Designing a minibinder against the Hahella copper chaperone PCu(A)C

Target sequence: MLNMKKLLLSALILLSSISAPAFSHGAKEGDIMVKHPWMRMVPVAGMNGAGYMTLTNMSDHQDRLVAIKGDWAKKFEIHETRDNNGMMEMQPVPEGVALPPGKTVELQPAGYHVMIMKIERQIRPGERLPVTLVFERNQQIDTFIVAQSLSGNDHEHH

Starting binder sequence: MKREELYREEMTRITPKGISIKVILVAYKDDKGKIYRNLQIQIDDGGHYIKFPVNFPDDISREEALNIAKAYMKALVEELE

Computed backbone of the complex, before any changes:
Amino acid sequence: MLNMKKLLLSALILLSSISAPAFSHGAKEGDIMVKHPWMRMVPVAGMNGAGYMTLTNMSDHQDRLVAIKGDWAKKFEIHETRDNNGMMEMQPVPEGVALPPGKTVELQPAGYHVMIMKIERQIRPGERLPVTLVFERNQQIDTFIVAQSLSGNDHEHH
Amino acid sequence: MKREELYREEMTRITPKGISIKVILVAYKDDKGKIYRNLQIQIDDGGHYIKFPVNFPDDISREEALNIAKAYMKALVEELE
């Protein structure tokens, strides 16, 4: 148990260096930093999954995450979980996620997330699942969602 | 909007290391008569408690949902044993 959890934490630390596919030392109009895209593993094909990440708009212009693309699931949608009088409800957000200048926006379990629909195969812990993030200012970022174990990744949940 | 719970099936395992795993299949019916199913997964290792849902596609049968719930339990047992 302890060695396995330490191994998973080490793997997550090593994989964090691969979650920032496009980063510039200088400010560029429309620059978005993507940190820690992740999901839980999926033991059977045909299920839905949820993807999470941190987005920072490093530019001085408004931007918006408007779409996610990938070839390992039927559809990717942006959803939001909202508290409606104590009931947690999920709704599509077809307009996408606003990214104000200089702000960091979290896609997380109790908020915005990527609904990944009808995943076409089993997804094992540690897999790197390619996605393209599409932003309103015509910026696209290719990155990977890293699958975590069902019980793992305590650092970002607490 | 109110959801009516239709049925619930619970699987529980306690691993040799004392980790409690619950996989709970829940079905709801909304006010338009549409049936939704999800899994509630709960893991308690004495120091950490993890709870999260897994949502099914809309048109999954009760039998198919139960088989998937068993697959999640199997994966959790393999991971935590």

All structures and binding outcomes here were predicted by a model, and experiments might show otherwise.

1. The first candidate changed the binder's F to L at position 56 and I to Y at position 68. It ranked better and became the parent. Loop residue 56 still touched target M47, and helix residue 68 still covered target V44 and M47. The broader ring may have suited that nonpolar patch, though neither mutation was tested alone.

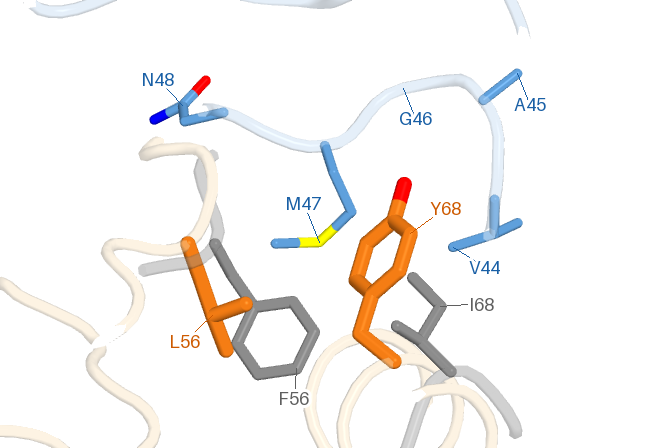
I to Y at 68 and F to L at 56 near target V44 and M47, with old side chains gray, new ones orange and target residues blue. Throughout, dashed lines are the polar contacts of just the one model drawn; the text goes by what most predictions agree on, which may be fewer bonds.

2. Mutating Y to N at position 36, P to R at 57, Y to F at 68 and A to K at 75 gave a far poorer predicted binder. No reliable pose emerged. Positions 57 and 75 had faced target M47 and P43, nonpolar neighbours that may have accommodated charges badly.

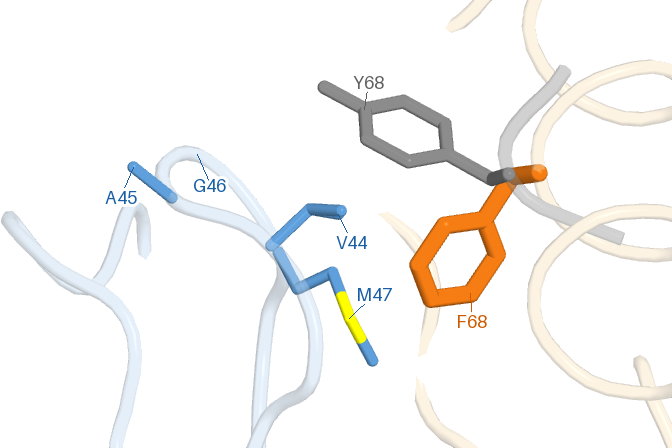
Y to F at 68 near target V44 and M47.

3. With Y to L at position 36, P to T at 57, E to M at 79 and L to T at 80, the candidate ranked far worse. Its placement was uncertain. The parent's helix residue E79 had hydrogen-bonded to target S149, L150 and S151, a network methionine probably could not sustain.

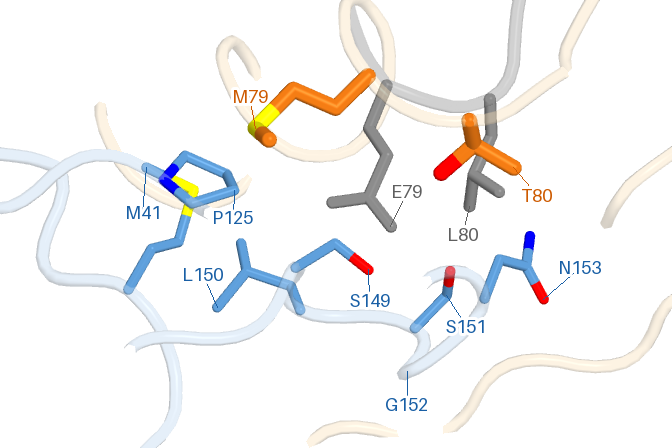
E to M at 79 and L to T at 80, overlaid on the parent's pose near target S149 and S151.

4. Changing R to L at position 3, N to Y at 38, I to L at 50 and F to Y at 52 was predicted to strengthen binding, and this candidate became the parent. Binder L3 reached target N84 and E89 as well as M87. On the binder's strands, Y38 and Y52 added hydrogen bonds to the backbone of target M88 and L150, respectively. Both packing and bonding plausibly contributed.

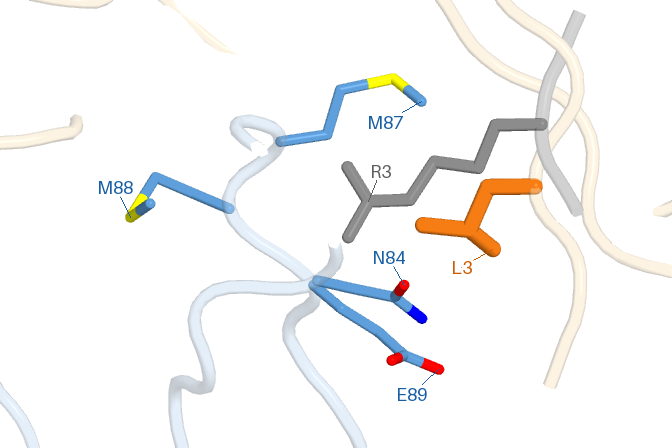
R to L at 3 near target N84, M87 and E89.

5. After Y to W at position 36, Y to V at 38, L to Y at 39 and P to F at 57, the modelled interaction got much weaker. The binder shifted, and its F57 met target M90 and M115. Valine lost the tyrosine's hydrogen bond and packing with target M88, which may have outweighed that gain.

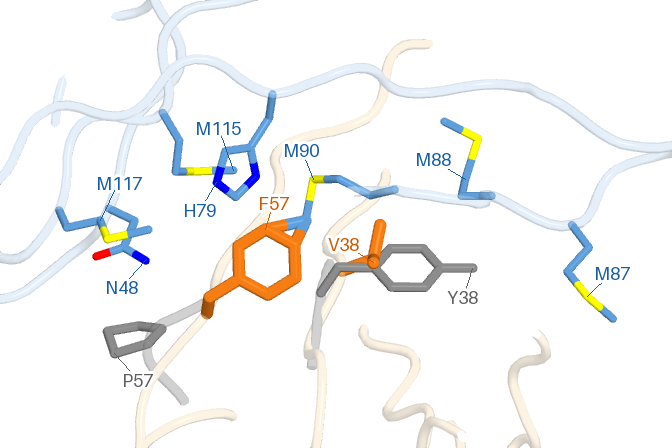
P to F at 57 and Y to V at 38 near target M88, M90 and M115.

6. The pair L to E at position 3 and E to R at 79 ranked far worse. Binder E3 brought negative charge close to target E89, while R79 touched target M41 and gave up the hydrogen bonds to target S149 through S151. Repulsion and lost bonding were both likely costs.

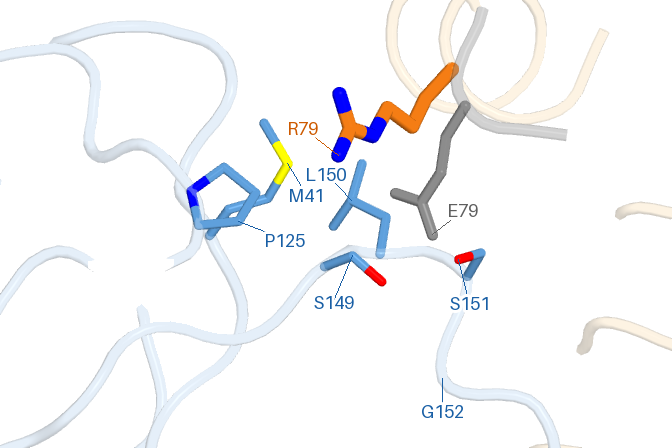
E to R at 79 near target M41, S149 and S151.

7. Mutating Y to L at position 52 and L to H at 80 was predicted to weaken binding greatly. Leucine still touched target R40 but had no hydroxyl for the backbone of target L150. A new hydrogen bond from binder H80 to target S151 apparently did not compensate.

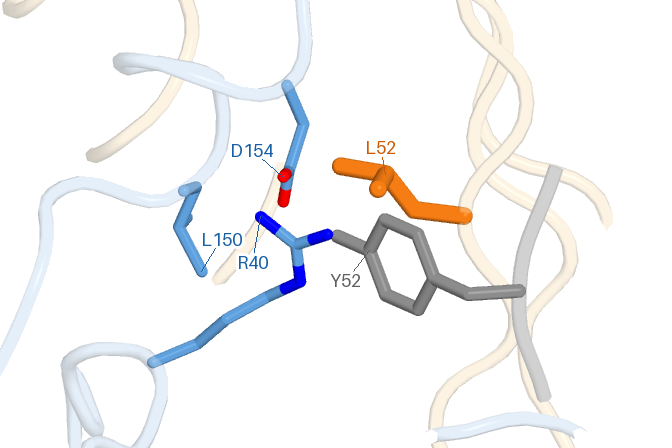
Y to L at 52 near target R40 and L150.

8. A candidate with P to I at position 53, N to F at 55, Y to F at 68 and A to V at 75 ranked about the same, so the parent stayed. Binder F55 and V75 touched more of the target, and F68 kept the tyrosine's contacts. Losses may have offset this: position 53 left target M90, and binder E79 stopped bonding to target S149.

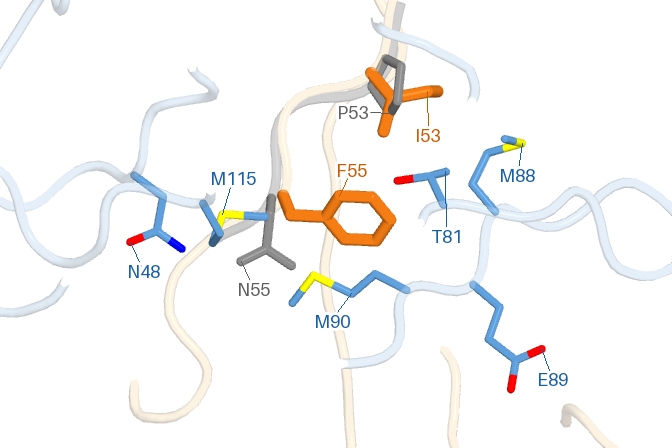
N to F at 55 and P to I at 53 near target M88, M90 and M115.

9. Combining M to G at position 1, N to F at 55, D to N at 59 and A to V at 75 gave a better predicted binder, the new parent. Strand residue F55 lay against target M88 and M90, and helix residue V75 against target M41 and L150. This hydrophobic packing may have outweighed position 59's lost salt bridge to target K118. Candidate 8 shared both residues, however, and the contacts did not clearly explain the difference.

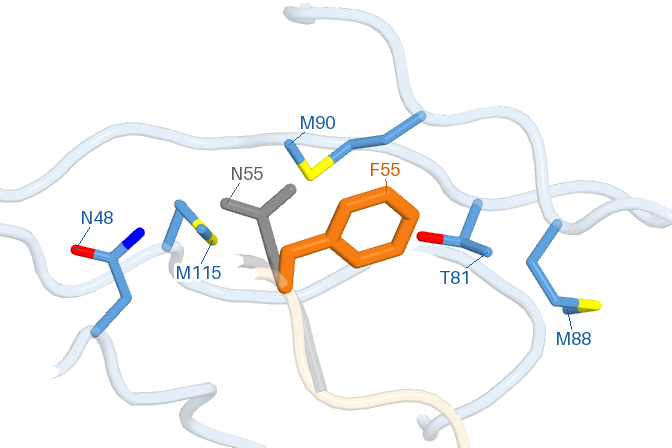
N to F at 55 near target N48, M88 and M90.

10. The mutations L to P at position 3, L to Y at 56, L to K at 76 and E to D at 79 made the modelled interaction much weaker. Binder K76 left target L150 and S151 and sat near target R124, a probable repulsion. The shorter D79 kept glutamate's charge but lost its hydrogen bonds.

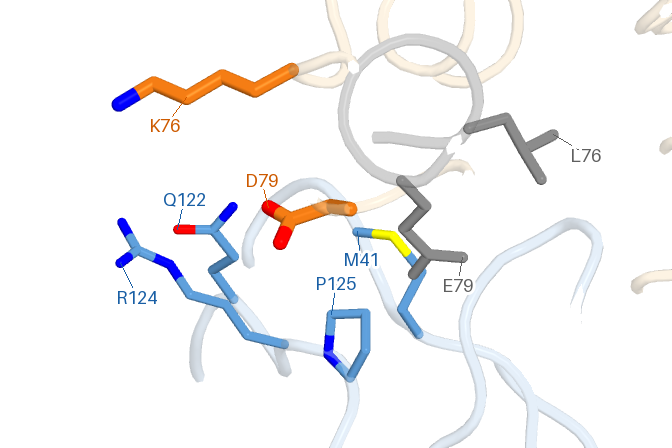
E to D at 79 and L to K at 76 near target M41 and R124, with the parent overlaid on the candidate's pose.

11. With G to S at position 1, L to S at 3, Y to T at 68 and A to V at 71, predicted binding was essentially unchanged, and the parent was kept. Binder S3 hydrogen-bonded to target E89. Threonine lost target V44, but binder V71 covered it and target P43, perhaps balancing the exchange.

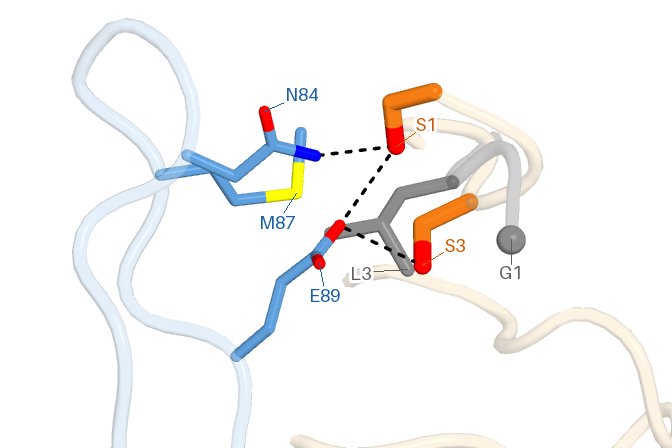
L to S at 3 and G to S at 1 near target N84 and E89.

12. Changing E to F at position 5 and K to R at 29 left the ranking about level, and neither was carried forward. Position 5 still touched target M87, and position 29 still made no lasting contact.

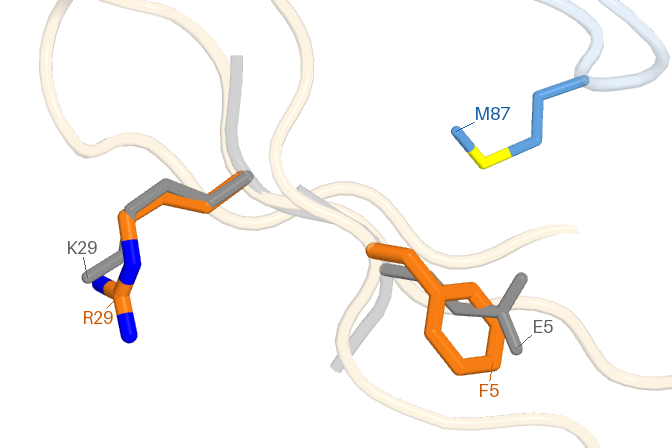
E to F at 5 and K to R at 29, shown with target M87.

13. A far poorer predicted binder came from A to K at position 71 and Y to R at 72. It could not be placed with confidence. The parent's Y72 had rested against target P43, M47 and L150, a hydrophobic surface probably ill suited to two positive charges.

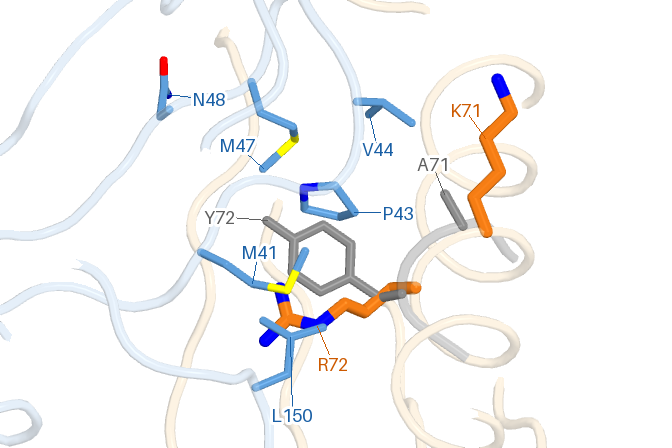
Y to R at 72 and A to K at 71, overlaid on the parent's pose near target P43, M47 and L150.

14. The candidate carrying R to K at position 8, Y to H at 28, Y to F at 36 and L to F at 76 ranked worse. Both phenylalanines preserved the earlier contacts. The smaller H28, on a binder strand, lost packing with target M88 and a hydrogen bond to the backbone of target M90, a plausible cause.

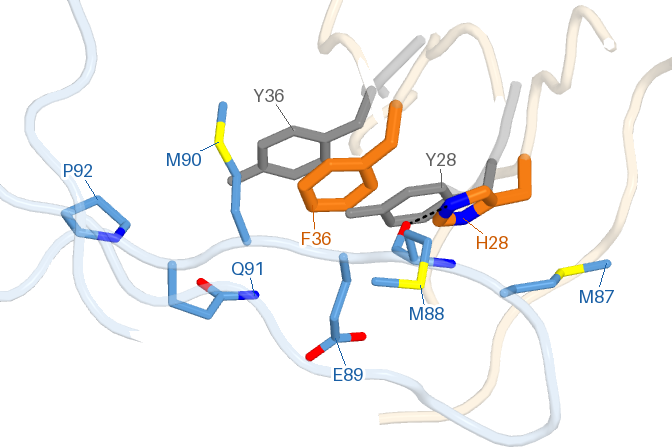
Y to H at 28 and Y to F at 36 near target M87, M88 and M90.

15. Together, L to V at position 3, F to Y at 55, P to E at 57 and E to D at 79 were predicted to weaken binding sharply. Binder Y55 gained hydrogen bonds to target T81 and M88, but position 57 left target M47. Aspartate again seemed too short to reproduce glutamate's bonds.

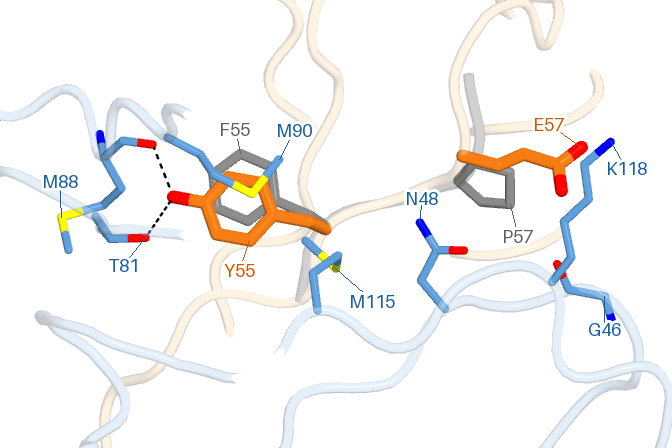
F to Y at 55 and P to E at 57 near target N48, T81 and M88.

16. With Y to W at position 38, L to Y at 50, F to I at 55 and V to L at 75, the modelled interaction got far weaker. All four still touched the target, although binder G1 and L3 lost their hold on target N84. Added bulk may have disturbed the fit, but the contacts left so large a drop unexplained.

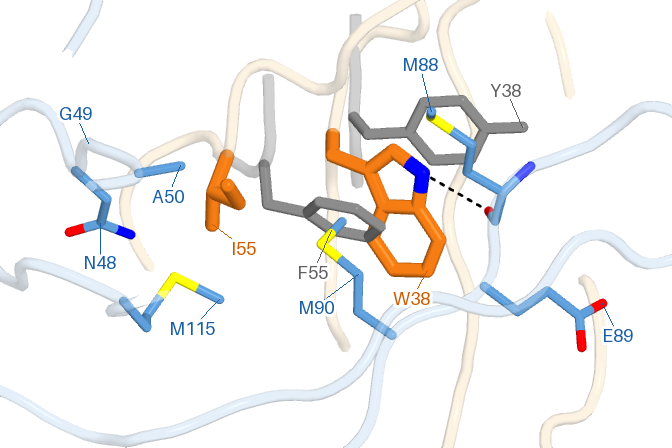
F to I at 55 and Y to W at 38 near target N48, M88 and M90.

17. Mutating V to L at position 26 and Y to A at 72 ranked far worse. Binder L26 only grazed target M87. Alanine kept target P43 but lost M47 and L150, probably leaving that hydrophobic patch underfilled.

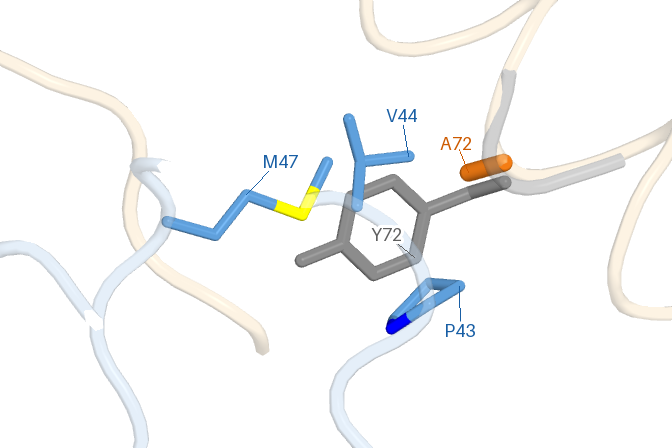
Y to A at 72 near target P43 and M47, with the parent overlaid on the candidate's pose.

18. Changing E to A at position 5, P to Q at 57, A to V at 71 and Y to S at 72 gave a poorer predicted binder. Serine likewise lost target M47 and L150. Contacts from binder V71 to target V44 and binder Q57 to target G46 may have softened the loss.

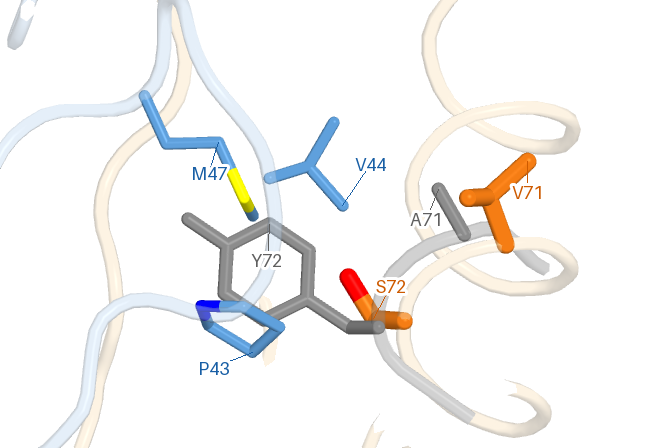
Y to S at 72 and A to V at 71 near target P43, V44 and M47, with the parent overlaid on the candidate's pose.

Candidate 9, which also carried the mutations of candidates 1 and 4, was the best overall. It ranked far better than the start and had a confidently predicted interface.

Final binder sequence: GKLEELYREEMTRITPKGISIKVILVAYKDDKGKIYRYLQIQIDDGGHYLKYPVFLPDNISREEALNYAKAYMKVLVEELE

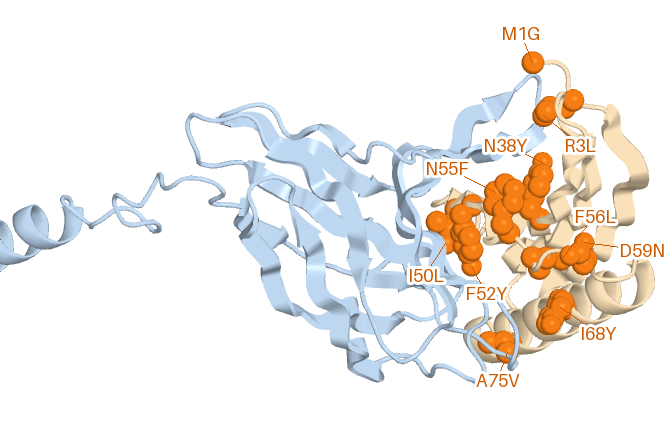
The final complex, with the target pale blue, the binder pale orange and side chains that differ from the start as orange spheres.

On the binder's helix, the predictions favored a large ring at Y72 against target P43, M47 and L150, flanked by Y68 and nonpolar V75 and L76. They also favored E79, long enough to hydrogen-bond to target L150 and S151. On the strands, they favored Y28, Y38 and Y52 bonding to the target backbone at M88, M90 and L150, with F55 covering target methionines. Candidates fared worse when they shrank those strand tyrosines, replaced Y72 or E79, put charge against the hydrophobic patch, or set like charges near target E89 or R124. Because mutations always came in groups, each single-position preference remained an inference.